Side-chain edits to a nanobody against a putative Se/S carrier protein

The starting design is a nanobody of 125 residues, modelled with all three CDR loops against a putative Se/S carrier protein-like domain-containing protein from Eubacteriales. Every structure and binding outcome here is computed, and none is measured.

Target sequence, which may be one domain of the protein: MEKVFYVLFNNHENGLKLNSKLKENGLQSMISPTPRSLSKCCGISLIVEENELDEVRRVVEENDIEIITIESIERDINPNRDRYC

Starting nanobody: QVQLVESGGGLVQAGGSLRLSCAASGFLSNILEIAWFRRAPGKEREFVAAIYSSTDRTYYADSVKGRFTISRDHAKNTVSLQMNSLRPEDTAVYYCAASEVFRPGNTDESDYKYWGQGTRVTVSA

Backbone model:
């Protein structure tokens, strides 16, 4: 099983901005509904690559993009916990 | 789990210098900001300085700008606070703290999840 990494946001604007900046920097990202196990409320997150996390953090900091945290979940271990809001 | 251990506190005369060190260990991959806070006797804990974990951008409380410098050694996961031109009002317990939240210019201690035990700095007249 592999871990899936999510960047969590307080608002959609920061999520869309980070997605755009990651693409500009040649980094992989995918907009995804936030898994319920990672969020106290419904929202949108970005799926990012584990091997790019250092670069993701750098882009976040360089562009002053507010984030809550970067979290991971295991894929396919607990499908009921992967249900979105 | 993140552990933070401060060192380098002590007694120094006004106008002198002191360098504090914060050694970070554990699961550091989610840490986006590392900061120093201080608590003077009889006062609330206040922000001193912060450094971003990946870009090393820094920011400071107005009361310490130009006198204190925060820096980071990425190889050792160590954050330092160089304190120059010390004044008696800098007397405090200094705490290292780390945050998973990224909020530019954030001085709110409530966003800092991990804290060290503190190191005492005394500046005599």
């Amino acid at each position: 099983m592999e871990k899936v990494f999510y960047v969590l946001f307080n608002n959609h604007e920061n999520g869309l901005k980070l997605n755009s900046k990651l693409k500009e920097n040649g980094l992989q990202s995918m907009i995804s509904p936030t898994p319920r196990s990672l969020s106290k409320c419904c929202g949108i997150s970005l799926i990012v690559e584990e091997n790019e996390l250092d670069e993701v953090r750098r882009v976040v900091e360089e562009n002053d993009i507010e984030i809550i945290t970067i979290e991971s979940i295991e894929r396919d271990i607990n499908p009921n916990r992967d249900r979105y809001c | 789990q993140v552990q933070l251990v401060e060192s380098g506190g002590g007694l120094v005369q006004a106008g002198g210098s002191l360098r504090l060190s914060c050694a970070a260990s554990g699961f550091l991959s989610n840490i986006l900001e590392i900061a120093w806070f201080r608590r003077a006797p009889g006062k609330e804990r206040e922000f001193v300085a912060a450094i971003y974990s990946s870009t090393d951008r820094t920011y400071y409380a107005d009361s310490v700008k130009g006198r204190f410098t925060i820096s980071r050694d990425h190889a050792k996961n160590t954050v330092s606070l160089q304190m120059n031109s010390l004044r008696p009002e800098d007397t405090a317990v200094y705490y290292c703290a780390a945050s998973e939240v990224f909020r530019p210019g954030n001085t709110d201690e409530s966003d800092y999840k991990y804290w060290g035990q503190g190191t005492r700095v005394t500046v005599s007249a």

Residues are numbered sequentially along each chain, not by an antibody scheme. The nanobody covers a target helix carrying Arg57, Arg58, Val60 and Glu61, the loop from Asp64 to Ile67, and the strand from Ile68 to Glu71. CDR1 spans helix and strand, while CDR2 gathers around target Glu61. In CDR3, Phe102 lies between helix and loop, Arg103 and Pro104 follow the loop, and Glu100 faces the strand. Each mutant is made from, and compared with, the best design so far, called the template.

1. Val101→Ser and Phe102→Tyr together are predicted to bind worse. In the template, Val101 only grazes target Ile67 and Ile68. Phe102 rests against target Val60, Glu61, Asp64 and Ile65, and its backbone hydrogen-bonds to that of Ile67. The mutant has no reliable pose, so its contacts are unknown, and this pair alone cannot show which edit is responsible.

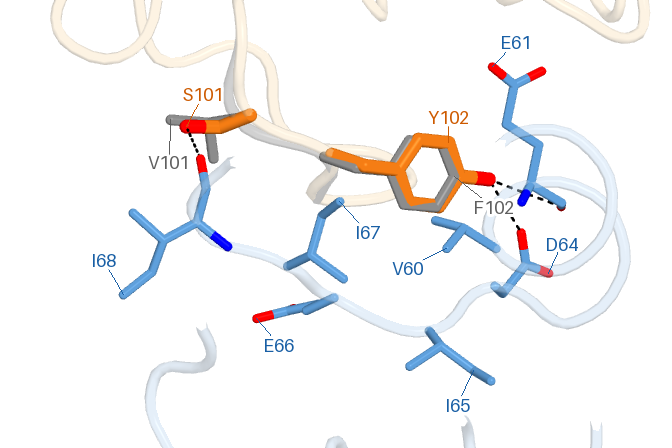
Val101→Ser and Phe102→Tyr, with old side chains in gray, new ones in orange, and target residues including Val60, Ile65, Ile67 and Ile68 in blue. Throughout, dashed lines are the polar contacts of just the one model drawn; the text counts only contacts that most of the models share.

2. Asn30→Met leaves computed binding about the same. This CDR1 asparagine hydrogen-bonds to the backbone of target Ile70, whereas methionine leans on target Phe5 and Ile70. Binder Ile31 and Ser53 also gain hydrogen bonds to target Arg57. The new contacts seem only to offset the lost one, and the template keeps Asn30.

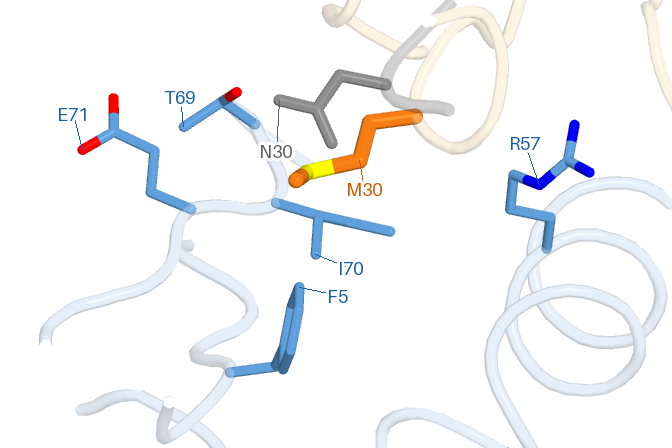
Asn30→Met beside target Phe5, Arg57 and Ile70.

3. With Phe102→Tyr alone, predicted affinity decreases sharply. Tyrosine adds just a hydroxyl to the ring lying between the target's helix and loop, yet the mutant cannot be placed with confidence. The surface around target Val60 and Ile65 may offer that hydroxyl neither room nor a polar partner.

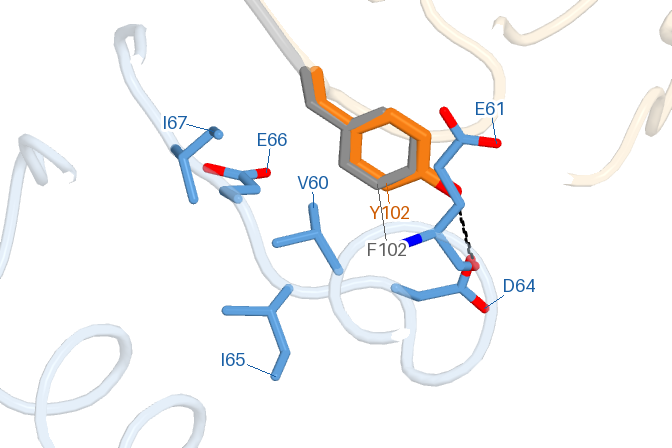
Phe102→Tyr among target Val60, Glu61, Asp64 and Ile65.

4. The mutant carrying Arg57→Leu and Arg103→Asn underperforms badly in silico. The binder's Arg57, in CDR2, forms a salt bridge with target Asp64 and a hydrogen bond to the backbone of target Glu61, while Arg103 pairs with target Glu66. No dependable pose emerges. Removing both positive charges from beside an acidic loop is a likely cause, though the two effects cannot be separated.

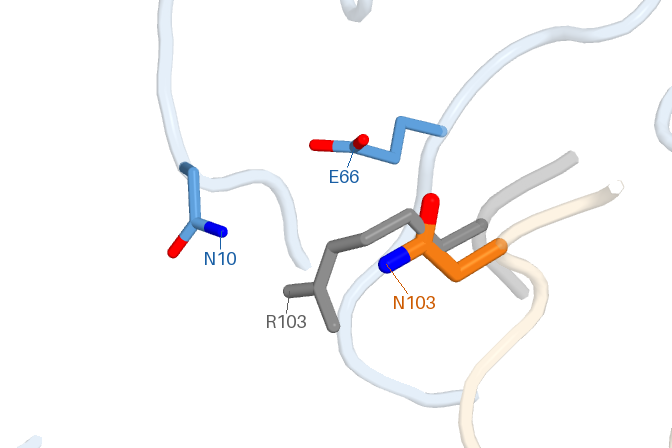
Arg103→Asn, laid onto the template's pose, near target Asn10 and Glu66.

5. Tyr52→Ser is predicted to diminish binding greatly. The CDR2 tyrosine lies against target Glu61, and with serine the docking becomes uncertain. So short a side chain probably cannot cover the glutamate or support the surrounding loop as the ring does.

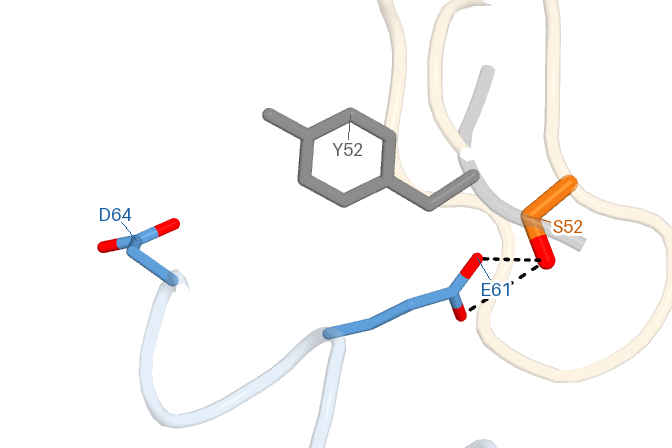
Tyr52→Ser next to target Glu61 and Asp64.

6. Computed binding goes down steeply with Val101→Asp. Valine makes only glancing contact with target Ile67 and Ile68, and the mutant yields no trustworthy pose, so lost contacts explain little. A carboxylate may be costly beside two isoleucines on an already acidic surface, or it may disturb the shape of CDR3.

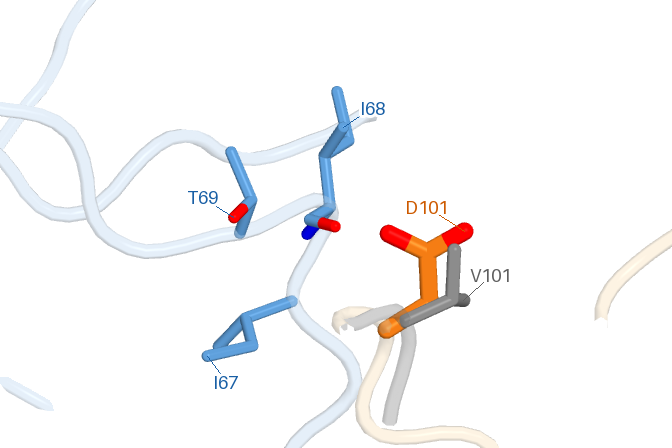
Val101→Asp, overlaid on the template's pose, with target Ile67, Ile68 and Thr69.

7. Leu32→Val with Ser54→Lys is predicted to bind far worse. In CDR1, Leu32 presses on target Arg57 and Ile67. In CDR2, Ser54 sits against target Arg57 and Arg58 and makes a backbone hydrogen bond to Glu61. The mutant's placement is unresolved. Valine may fall short of leucine's reach, and lysine brings bulk and positive charge toward two arginines, so either edit could be at fault.

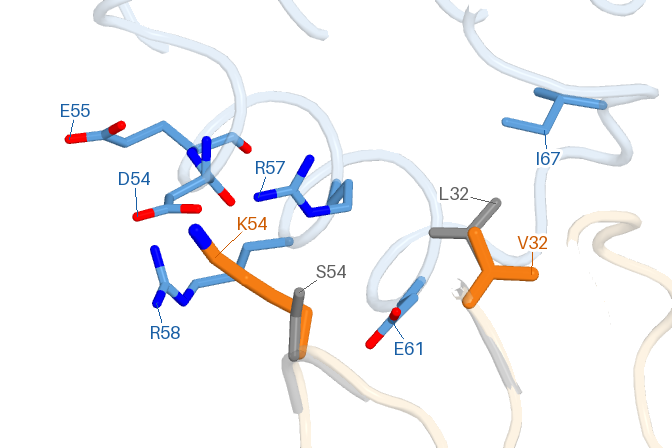
Leu32→Val and Ser54→Lys near target Arg57, Arg58, Glu61 and Ile67.

8. Combining Thr55→Ser with Phe102→Tyr greatly decreases predicted affinity. Thr55, in CDR2, touches target Arg58 and Glu61 and hydrogen-bonds to that glutamate through both backbone and side chain. Serine keeps the hydroxyl but lacks the methyl, and there is no credible pose to show its contacts. Since Phe102→Tyr is very damaging by itself, this mutant says little about position 55.

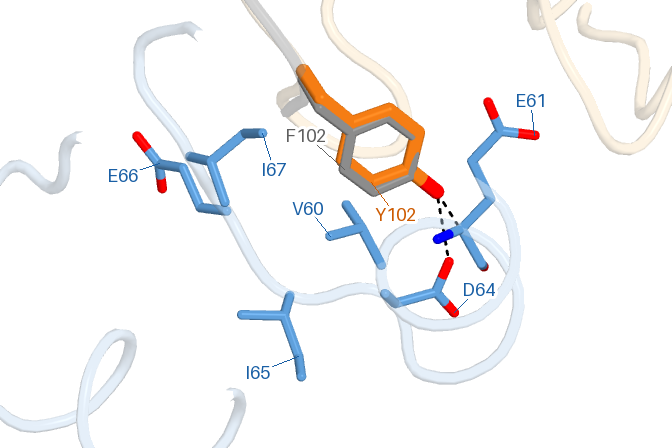
The Phe102→Tyr edit of this pair, with target Val60, Glu61, Ile65 and Ile67.

9. Arg103→Lys is predicted to boost binding. Lysine still lies against target Glu66 but does not keep arginine's salt bridge, and binder Ser54 gains a hydrogen bond to target Arg57. These contacts do not clearly explain the gain. Perhaps the slimmer side chain fits more easily while holding a positive charge near the acidic loop. This mutant becomes the template.

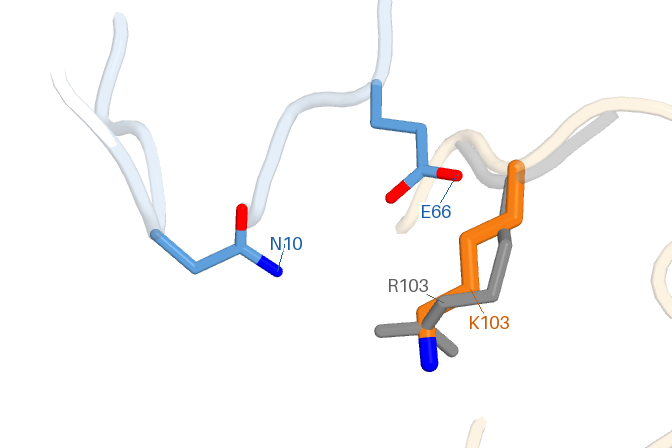
Arg103→Lys beside target Asn10 and Glu66.

10. Pro104→Tyr underperforms in silico by a wide margin. Proline rests on target Asp64, whereas the tyrosine mutant finds no convincing position on the target. Proline is compact and restricts the backbone, so a large aromatic replacement may crowd the target loop or loosen the part of CDR3 that presents Phe102.

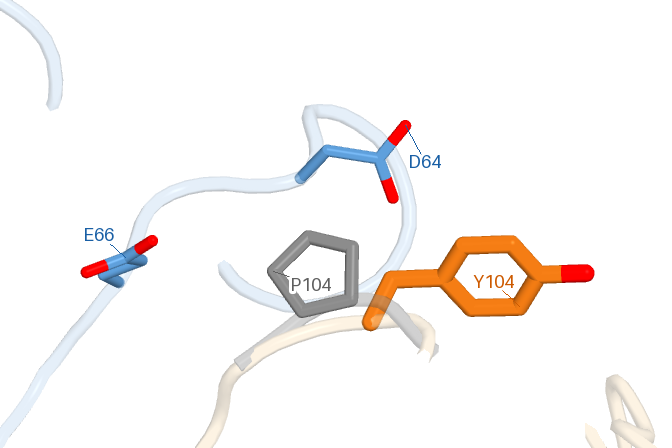
Pro104→Tyr with target Asp64 and Glu66.

11. With Glu100→Gln, computed binding goes up. The template's glutamate touches and hydrogen-bonds to target Thr69, but sits near the like charge of target Glu71. Glutamine keeps the Thr69 contacts and adds hydrogen bonds to Glu71 and the backbone of target Ile70. Elsewhere, binder Ile31 and Ser53 gain hydrogen bonds to target Arg57, and Pro104 reaches target Glu66. A neutral amide of similar size appears to turn a repulsion into a polar partnership. Gln100 joins Lys103 in the template.

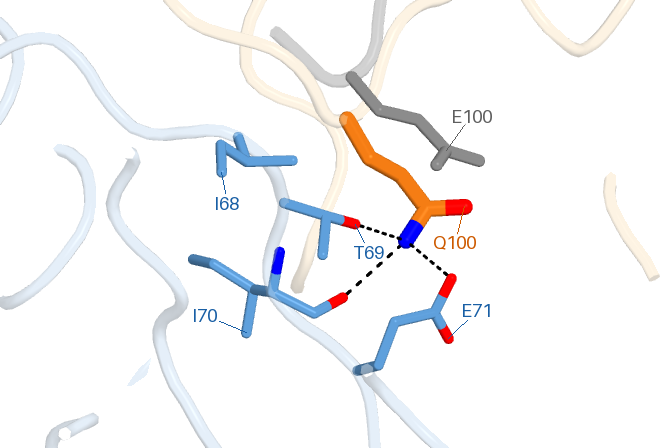
Glu100→Gln facing target Thr69, Ile70 and Glu71.

12. Thr55→Arg plus Phe102→Val is predicted to bind much worse. The template's Thr55 hydrogen-bonds to target Glu61 and its Phe102 bridges helix and loop, but the mutant's contacts cannot be assigned. Arginine lacks threonine's short hydroxyl, and valine offers much less surface than a phenyl ring. Either change, or both, could account for the loss.

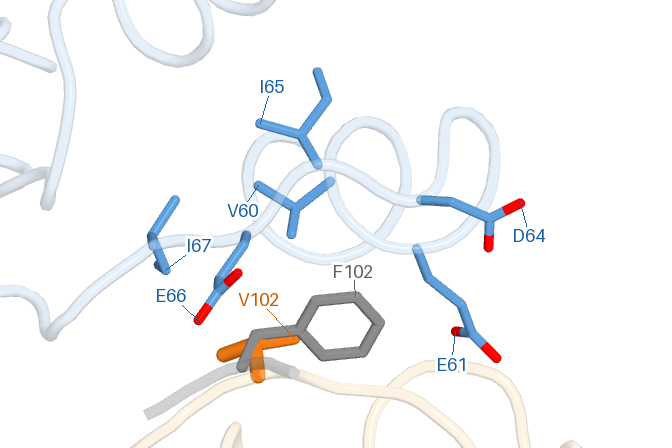
Phe102→Val amid target Val60, Glu61, Asp64 and Ile65.

13. Predicted affinity decreases markedly with Ser54→Asn. Asparagine keeps the contact with target Arg57 and the backbone hydrogen bond to Glu61. It gives up target Arg58, but adds packing and a side-chain hydrogen bond to Glu61. Meanwhile binder Asn30 stops packing against target Ile70, and binder Ile31 and Ser53 lose their bonds to target Arg57. The larger residue seems to win local contacts by shifting other parts of the interface.

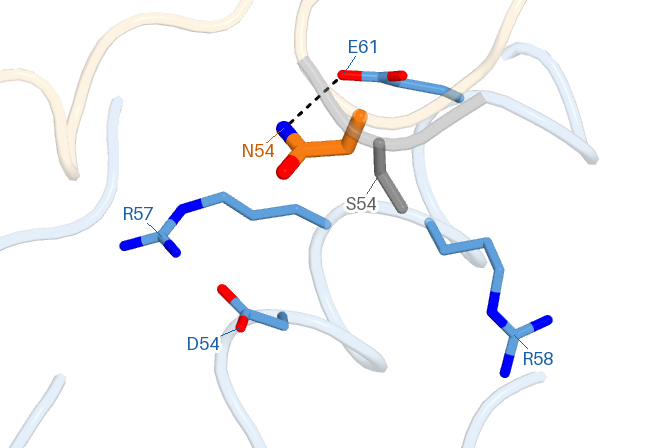
Ser54→Asn near target Asp54, Arg57, Arg58 and Glu61.

14. Phe102→Met sends computed binding far down. Methionine is hydrophobic, but no well-defined complex shows it taking over the ring's contacts with target Val60, Glu61, Asp64 and Ile65. Together with the tyrosine and valine mutants, this suggests that the site favors the particular size and flat, nonpolar shape of phenylalanine.

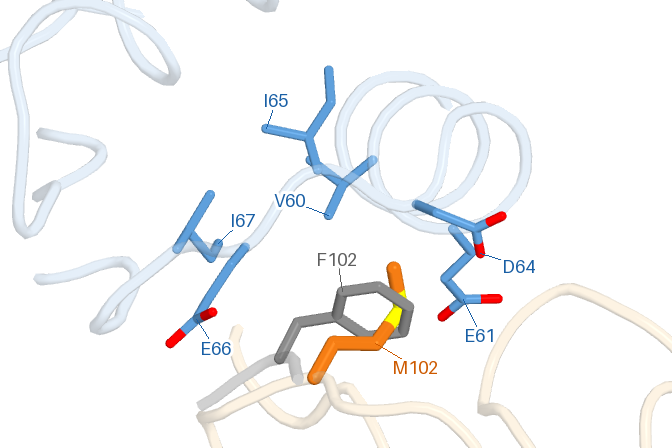
Phe102→Met with target Val60, Glu61, Ile65 and Ile67.

15. Gln100→Phe is predicted to diminish binding severely. The ring still touches target Thr69, but cannot make glutamine's hydrogen bonds to Thr69, Ile70 and Glu71. The bonds from binder Ile31 and Ser53 to target Arg57 also disappear, as does the contact of Pro104 with target Glu66. Added bulk probably compounds the loss of polar contacts.

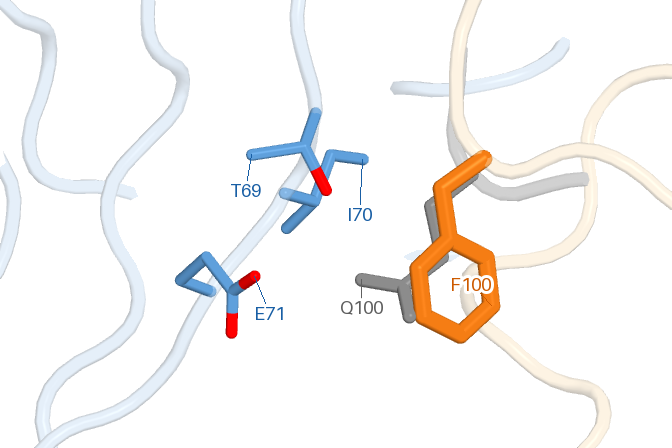
Gln100→Phe beside target Thr69, Ile70 and Glu71.

16. Gln100→Val underperforms in silico. Valine stays against target Thr69 and loses glutamine's hydrogen bonds to the strand, while contacts elsewhere hold. That may be why it costs less than phenylalanine. Evidently the value of glutamine goes beyond its lack of charge, and it stays in the template.

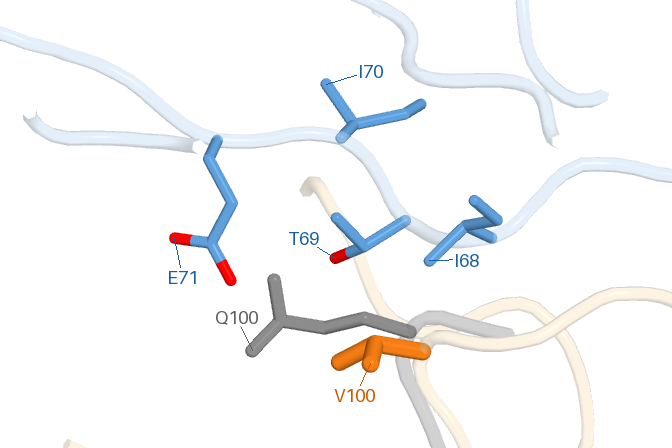
Gln100→Val alongside target Ile68, Thr69, Ile70 and Glu71.

17. With Ser29→Gly and Ser54→Gly, predicted affinity increases. Position 29, in CDR1, stops touching target Leu53 but keeps its backbone hydrogen bond to target Arg57. Position 54 gives up its packing against target Arg57 and Arg58 but keeps its backbone bond to Glu61. Binder Thr55 now reaches target Glu62, and binder Ser53 loses its side-chain bond to Glu61. Glycine's small size and backbone freedom may let the loops settle against the helix, though neither edit can be credited alone. Both are carried forward.

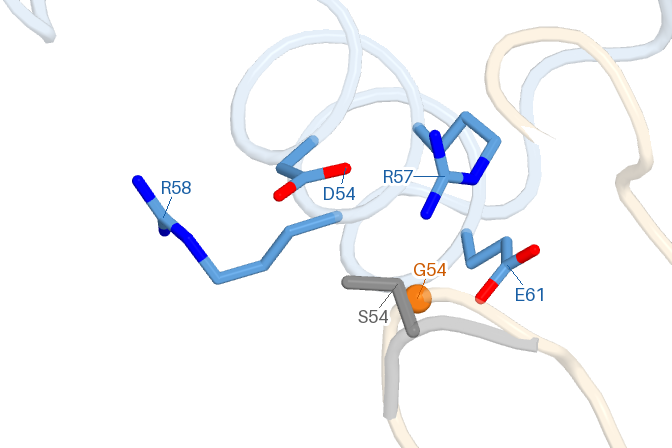
Ser54→Gly next to target Asp54, Arg57, Arg58 and Glu61.

The best design overall carries Ser29→Gly, Ser54→Gly, Glu100→Gln and Arg103→Lys, and is predicted to bind far better than the starting nanobody.

Final sequence: QVQLVESGGGLVQAGGSLRLSCAASGFLGNILEIAWFRRAPGKEREFVAAIYSGTDRTYYADSVKGRFTISRDHAKNTVSLQMNSLRPEDTAVYYCAASQVFKPGNTDESDYKYWGQGTRVTVSA

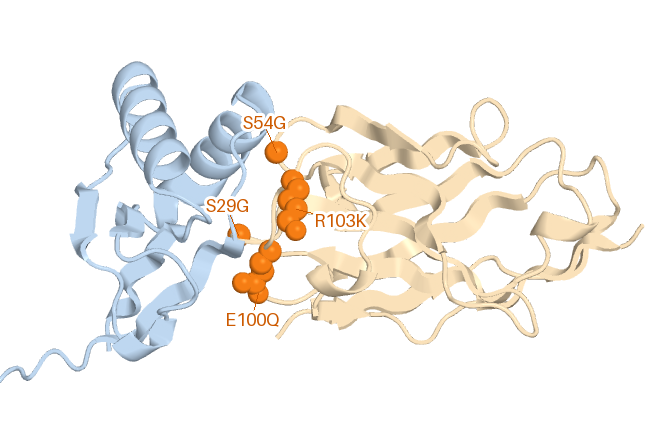
The whole final complex, with the target in pale blue, the binder in pale orange and the side chains that differ from the start as orange spheres.

Against this target, the predictions favor a binder built around Phe102, with its ring between the target's helix and loop and its backbone bonded to target Ile67. Every mutant with tyrosine, methionine or valine there fares worse. Along the strand, they favor a neutral hydrogen-bonding side chain at binder position 100, with glutamine ahead of both glutamate and the hydrophobic residues tried. Beside the target's acidic Asp64 and Glu66, they favor keeping positive charge, supplied by binder Arg57 and Lys103.

At the helix, the preferred binder surrounds target Glu61 with the ring of Tyr52 and hydrogen bonds from residues 53 to 55. Position 54 does best when small, and glycines at 29 and 54 are favored as a pair. Position 30 accepts asparagine or methionine, while Leu32 and Thr55 are retained without having been tested singly. The predictions argue against a negative charge at binder position 100 or 101, added bulk at 54 or 104, and trimming Tyr52 to serine.